Engineer: The target is a PqqD family protein from unclassified Candidatus Rokubacteria, possibly just one domain of it: MSKVATLKLRSRVRLERSADCRGGLLIDIPSAALCQCNGSAWELLGALKSGASVEQLIGLLTTGYAVPDATARHDVSTFIRQLRSIGVLNGAA

The starting design is a 72-residue minibinder: MTKEEEKELAKEVVEVFSRYMEKYPLPPDPYGGGPGIDPIPLIRLKNADFIDSPEEKKKAKKIYEKIKKVLQ

Predicted complex (target, then binder):
Amino acid sequence: MSKVATLKLRSRVRLERSADCRGGLLIDIPSAALCQCNGSAWELLGALKSGASVEQLIGLLTTGYAVPDATARHDVSTFIRQLRSIGVLNGAA
Amino acid sequence: MTKEEEKELAKEVVEVFSRYMEKYPLPPDPYGGGPGIDPIPLIRLKNADFIDSPEEKKKAKKIYEKIKKVLQ
């Protein structure tokens, strides 16, 4: 039984890394979304491209940036809400 | 718009905004505000002041018009 939801970017979403490797672009033509992403967002987006749980995303922030668990949890929640608002996450379908 | 047209447009967008990101790099990333995602206003493509070449400005404007149609 899968007890943890897996969040995944829609397959049509394109991620293009910046030349300085500090972040990149998120592009979703059907939703007309064009976004610039910082380094920590880019780490989360990379994981979401393959599919990731909320706990995995939290772990990426706590491991990569030495932030408290509560801070990482809040920031992941906020980030996922933003992605849903843009329409780039797979829904139920 | 067909899936083939969508993929080709996405490649053109990437090419144009790679130059945008070189000119307007994101600040260094200590974990200050957390994961950040900032929309780039589509109007930046219409005038494309981050592009010097008149030919590439025309391409950027064509991309703008194609994306604008998607918003309808």

Where do they meet?

Analyst: The binder's first helix lies across target Arg14, Leu25, Ile27 and Ile29. A short binder strand pairs with the target's backbone around Gln36, and the preceding loop reaches a largely hydrophobic patch including target Leu61, Tyr65 and Phe79. Every structure and outcome here is predicted, and none is measured.

Engineer: Would a candidate with the binder swap Tyr31→Lys outcompete the starting design?

Analyst: Plausibly not; they look evenly matched, so the start stays. Tyr31 packs against target Ser40, Leu61, Tyr65 and Val67 and hydrogen-bonds to Asp75. Lysine makes no steady contact, but binder Asp29 settles against target Tyr65, perhaps compensating in part.

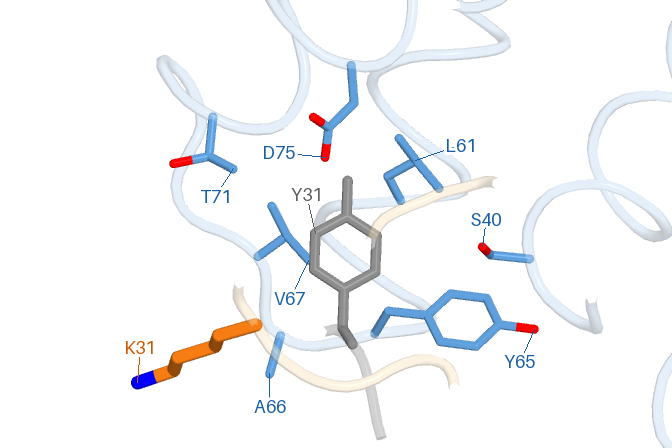
Tyr31→Lys near target Leu61, Tyr65 and Asp75, with the old side chain gray, the new one orange and target residues blue. Each close-up shows one of several predicted models, with close polar atoms joined by dashes; only those that persist from model to model count as bonds in the text.

Engineer: Do Asp29→Tyr and Asp38→Lys together improve binding?

Analyst: Yes, in the prediction, making this the best design so far. Asp29 only grazes the target, whereas Tyr29 takes over from binder Tyr31, covering target Ser40, Leu61, Tyr65 and Val67 and hydrogen-bonding to Asp75. Lys38 keeps the backbone bond to target Gln36. This pair alone cannot divide the credit.

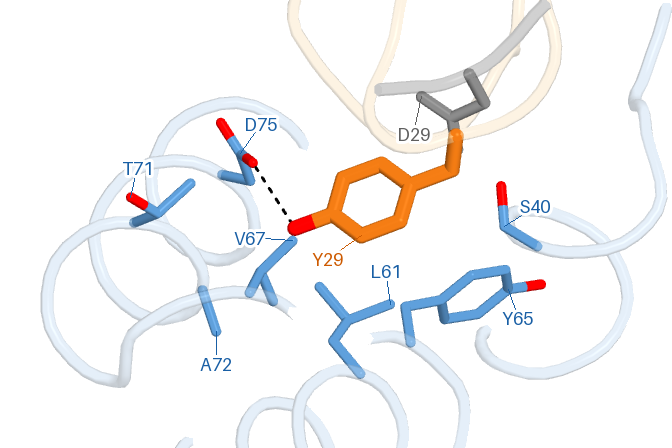
Asp29→Tyr near target Leu61, Tyr65 and Asp75, with the old binder overlaid on the new pose.

Engineer: What happens to binding with Met1→Ile?

Analyst: It likely goes down, so Met1 stays. Methionine brushes target Ile29, isoleucine holds no contact, and binder Val70 loses target Pro30. Such small changes don't clearly explain the drop.

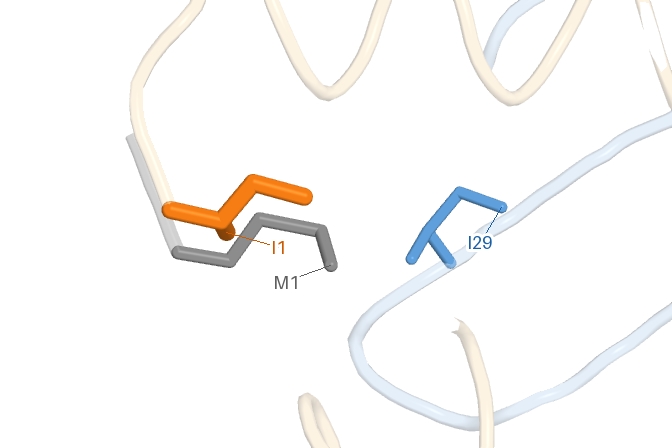
Met1→Ile beside target Ile29.

Engineer: Is Lys38→Ser good or bad for binding?

Analyst: Neither, as modelled, and Lys38 remains. Both residues bond to target Gln36 through the backbone, which suggests the side chain matters little.

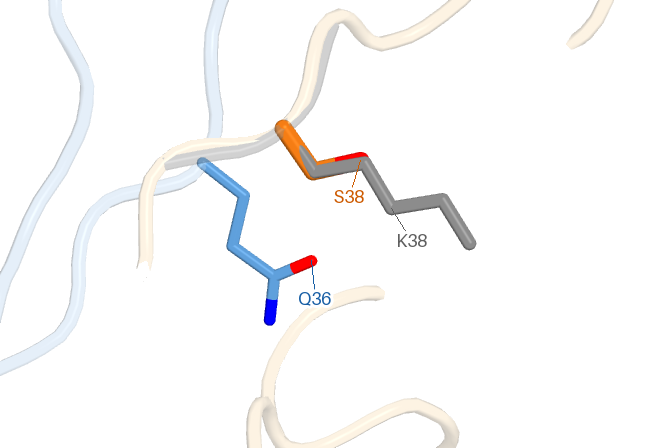
Lys38→Ser beside target Gln36.

Engineer: Is binding enhanced by Val13→Glu with Tyr20→Asn?

Analyst: No, it is predicted to be greatly diminished, and both are dropped. No reliable pose emerges, so the new contacts are unknown. Val13 rests on target Ile27, while Tyr20 hardly reaches Gln36. Burying a charge against isoleucine is a plausible cause, though neither swap is isolated.

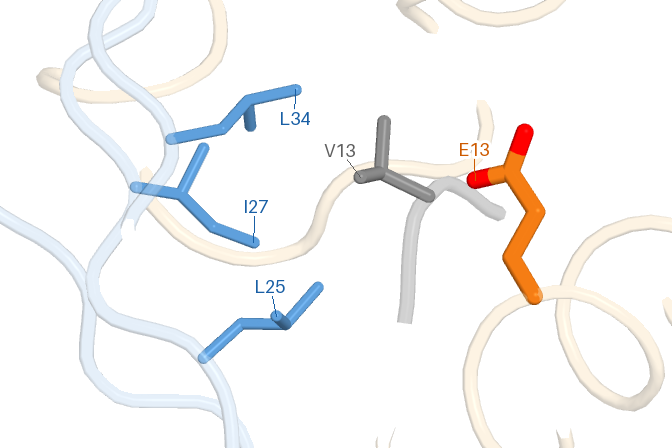
Val13→Glu near target Leu25, Ile27 and Leu34, with the variant overlaid on the earlier pose.

Engineer: Does reverting with Tyr29→Asp compromise binding?

Analyst: Yes, computed binding suffers, so Tyr29 stays. Aspartate gives up the hydrophobic patch and the bond to target Asp75, merely skimming Arg22. Binder Tyr31 returns to the patch without making up the loss. Since Lys38 is still present, this supports Tyr29 as a source of the earlier gain.

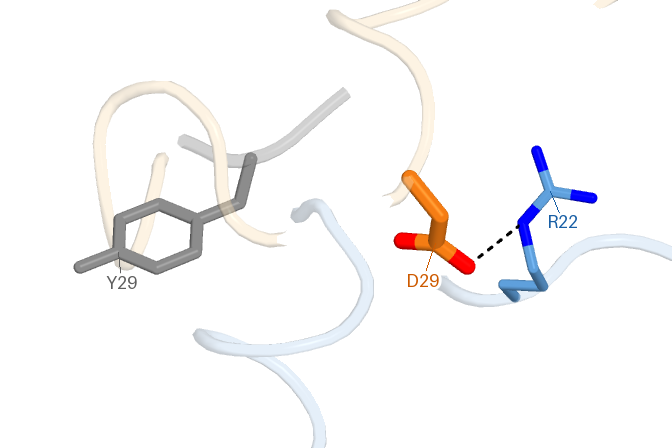
Tyr29→Asp near target Arg22, with the old binder overlaid on the new pose.

Engineer: Would Pro35→Leu outcompete the best design so far?

Analyst: Probably not; the predictions are about level, and proline stays. Leucine loses target Ala41 but keeps Ser40, Leu44, Leu61 and Phe79, so either nonpolar side chain seems to fill this pocket.

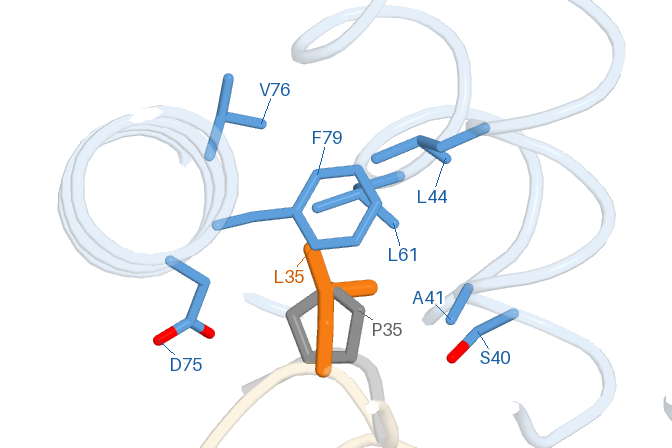
Pro35→Leu among target Ser40, Leu44, Leu61 and Phe79.

Engineer: Does Met21→His improve binding?

Analyst: No, it's computed to be roughly neutral and isn't kept. Methionine packs against target Ser18, Gly24, Leu25 and Gln36. Histidine trades some of that packing for hydrogen bonds to Gln36 and the Gly24 backbone, apparently an even exchange.

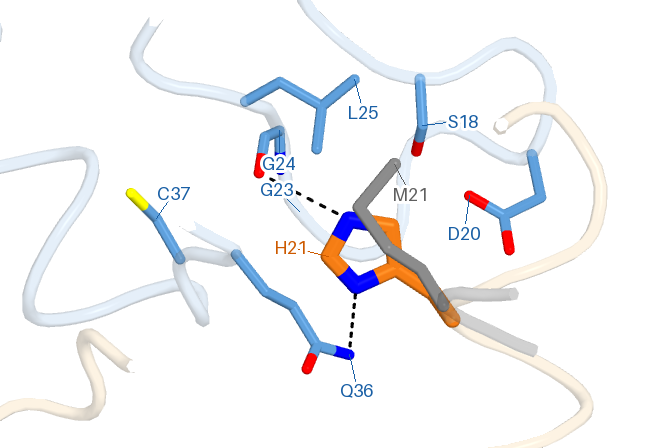
Met21→His near target Gly24, Leu25 and Gln36.

Engineer: What happens to binding with Ser18→Asn?

Analyst: It likely goes up sharply, and this becomes the best design so far. Both residues hydrogen-bond to the backbone of target Ala19, but asparagine also packs against that residue. Its longer side chain may fit the loop better, though one added contact hardly explains so large a gain.

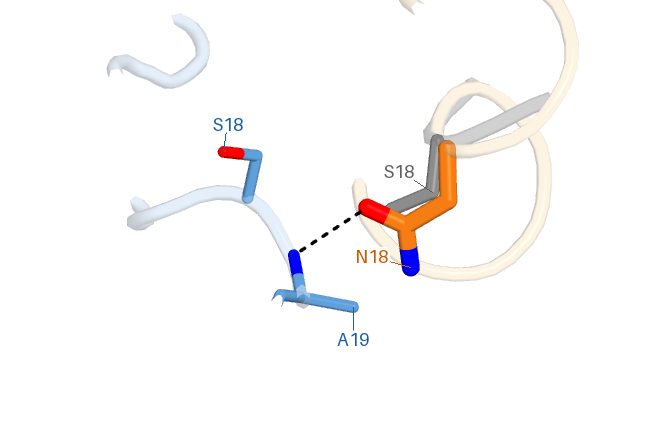
Binder Ser18→Asn beside target Ser18 and Ala19.

Engineer: Good or bad: Phe17→Met with Pro28→Asp?

Analyst: Good, by prediction, and both carry forward. Met17 keeps target Leu25 but loses Leu34. Where Pro28 barely reaches target Asn38, Asp28 packs against it and hydrogen-bonds to the Ser40 side chain and the Gly39 and Ser40 backbone. Aspartate suits such a helix start, where backbone NH groups lack partners, but neither swap is tested alone.

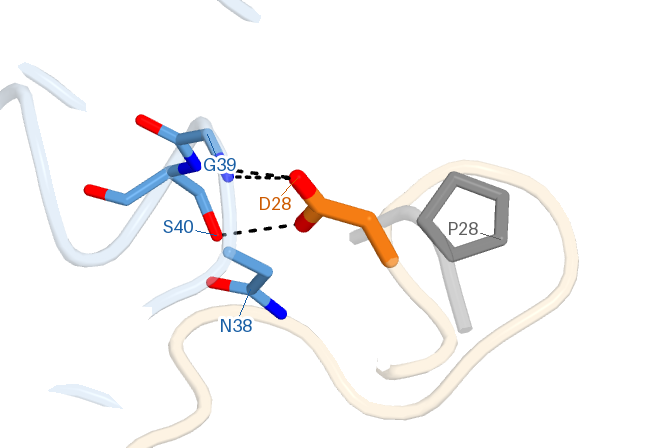
Pro28→Asp beside target Asn38, Gly39 and Ser40.

Engineer: Is binding enhanced by Leu26→His with Gly34→Tyr?

Analyst: No, modelled binding is diminished, so neither is kept. His26 retains the packing on target Gln36, Cys37 and Asn38 and adds hydrogen bonds to the backbone there. Tyr34 keeps glycine's backbone bond to target Asn38. The contacts leave the loss unexplained; the loop may need glycine's flexibility.

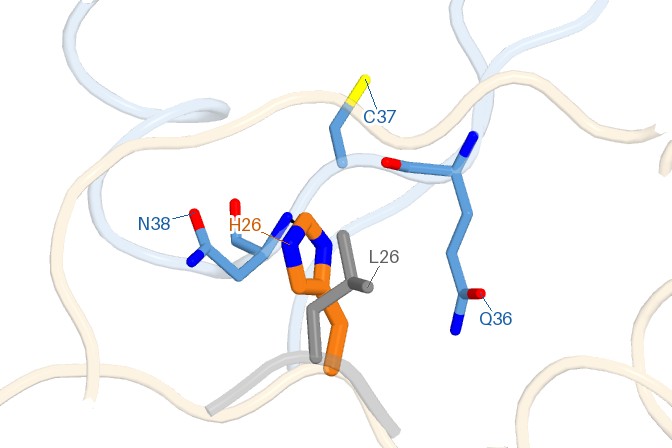
Binder Leu26→His against target Gln36, Cys37 and Asn38.

Engineer: Do Leu9→Ile and Pro25→Asn compromise binding?

Analyst: Yes, severely in the prediction, and both are discarded. Leu9 packs against target Ile29, which Ile9 scarcely reaches, and Asn25 loses proline's faint contact with target Gln36. Binder Glu6 also loses its salt bridge to target Arg14. A shifted helix or a looser loop could be responsible.

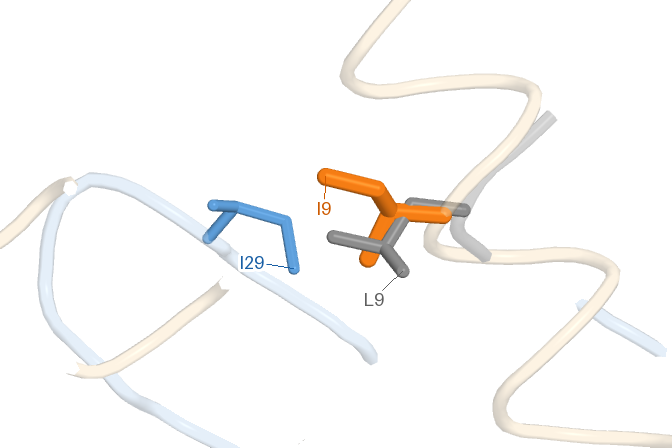
Leu9→Ile beside target Ile29.

Engineer: Would Pro39→Ile outcompete the best design so far?

Analyst: Plausibly not; they come out about equal, so Pro39 remains. Proline rests on target Cys35, while isoleucine only grazes Leu34, Cys35 and Ile86. That packing seems to contribute little.

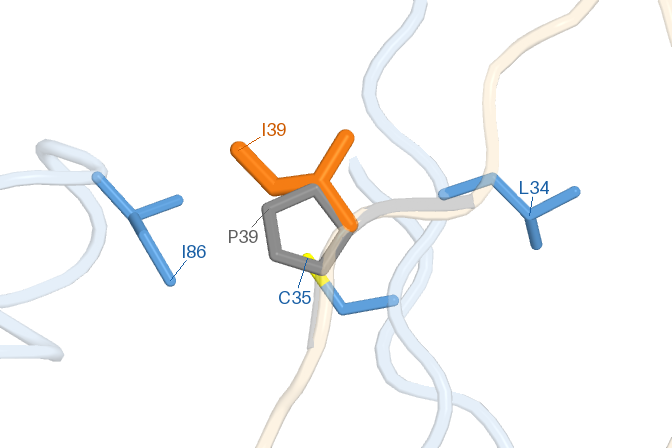
Pro39→Ile near target Leu34, Cys35 and Ile86.

Engineer: Do Asn18→Glu and Tyr24→Lys improve binding?

Analyst: No, they make predicted binding worse and are left behind. Glu18 keeps both interactions with target Ala19 and adds packing on target Ser18, while Lys24 preserves the backbone bond to target Gln36. Binder Ile37 loses target Leu26, but that also happens in the neutral Pro39→Ile candidate, so the cause is unclear.

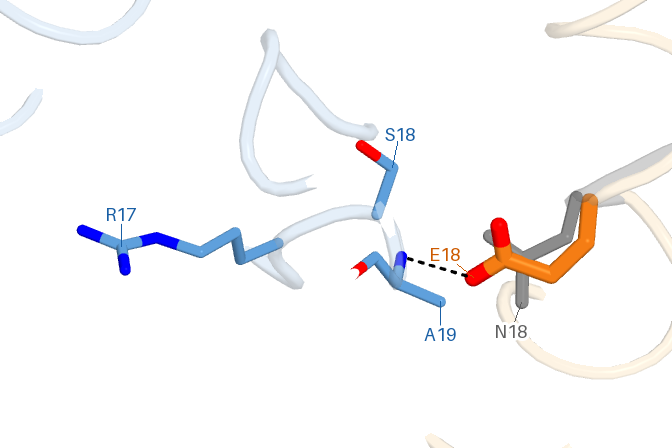
Asn18→Glu beside target Arg17, Ser18 and Ala19.

Engineer: What happens to binding with Leu26→Phe?

Analyst: It likely stays put, and leucine is retained. Both side chains lie against target Gln36, Cys37 and Asn38, so there appears to be room for a ring but no benefit.

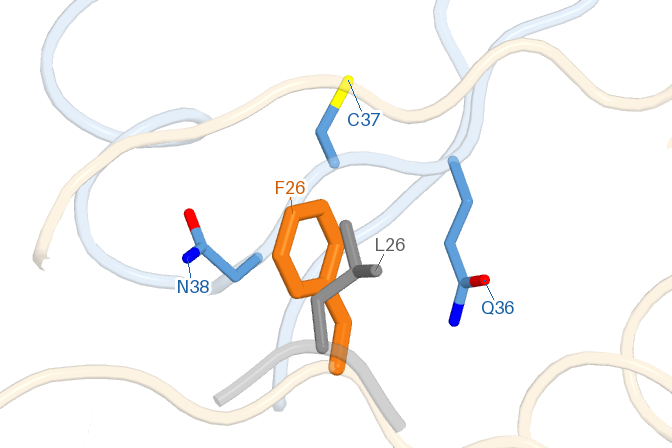
Binder Leu26→Phe against target Gln36, Cys37 and Asn38.

Engineer: Is Ala10→Phe with Tyr24→Met good or bad?

Analyst: Very bad, as computed, so neither survives. Ala10 fits against target Arg14 and Glu16, whereas Phe10 touches Arg14, Ile27 and Ile29. Binder Lys3, Glu6 and Val13 all lose contacts, suggesting the ring displaces the helix. Met24 keeps the backbone bond to target Gln36, but losing Tyr24 could contribute too.

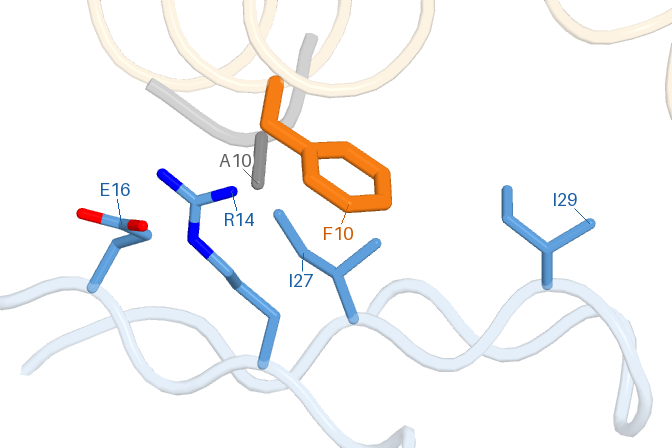
Ala10→Phe among target Arg14, Glu16, Ile27 and Ile29.

Engineer: Is binding enhanced by Met21→Ala with Lys38→Phe?

Analyst: No, it is predicted to be essentially unaltered, and neither is adopted. Of methionine's partners, Ala21 retains only target Gln36, while binder Met17 gains target Ile27, Leu34 and Cys35, possibly compensating. Phe38 keeps the backbone bond to target Gln36.

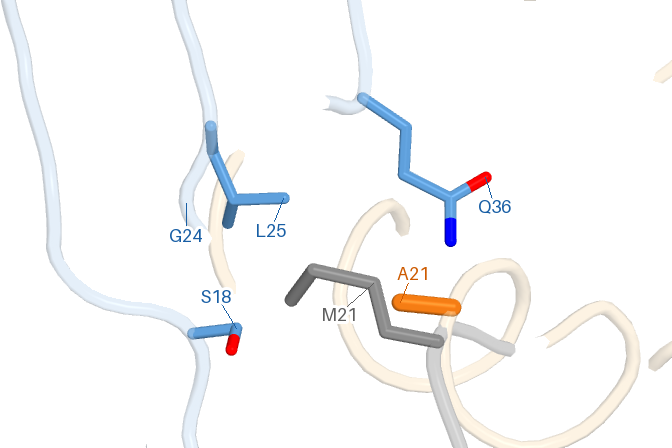
Met21→Ala near target Ser18, Gly24, Leu25 and Gln36.

Engineer: Which design is best overall?

Analyst: The one carrying Phe17→Met, Ser18→Asn, Pro28→Asp, Asp29→Tyr and Asp38→Lys. It has a confidently modelled interface and is predicted to bind far better than the start: MTKEEEKELAKEVVEVMNRYMEKYPLPDYPYGGGPGIKPIPLIRLKNADFIDSPEEKKKAKKIYEKIKKVLQ

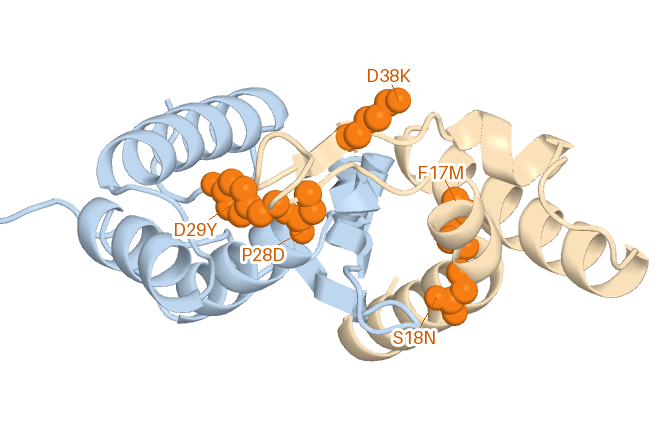
The final complex, with the target pale blue, the binder pale orange and the changed side chains as orange spheres.

Engineer: What does this target want from a binder?

Analyst: The predictions most clearly favor binder Asn18 against target Ala19, and Tyr29 covering target Leu61, Tyr65 and Val67 while bonding to Asp75. They also favor Asp28 at the start of the target's Gly39 helix, with the caveat that it comes paired with Met17.

Binder Pro35 and Ile37 supply nonpolar packing around target Phe79, and the backbone of binder residues 36, 38 and 40 pairs with the target's. Binder positions 21, 26, 35, 38 and 39 each tolerate some change without predicted gain.

On the first helix, the predictions favor keeping Leu9, a small Ala10 and a nonpolar Val13, and avoiding bulk at 10 or charge at 13. Replacing binder Tyr24, Pro25 or Gly34 also looks risky. These warnings all come from paired swaps, so the blame for any one residue remains an inference.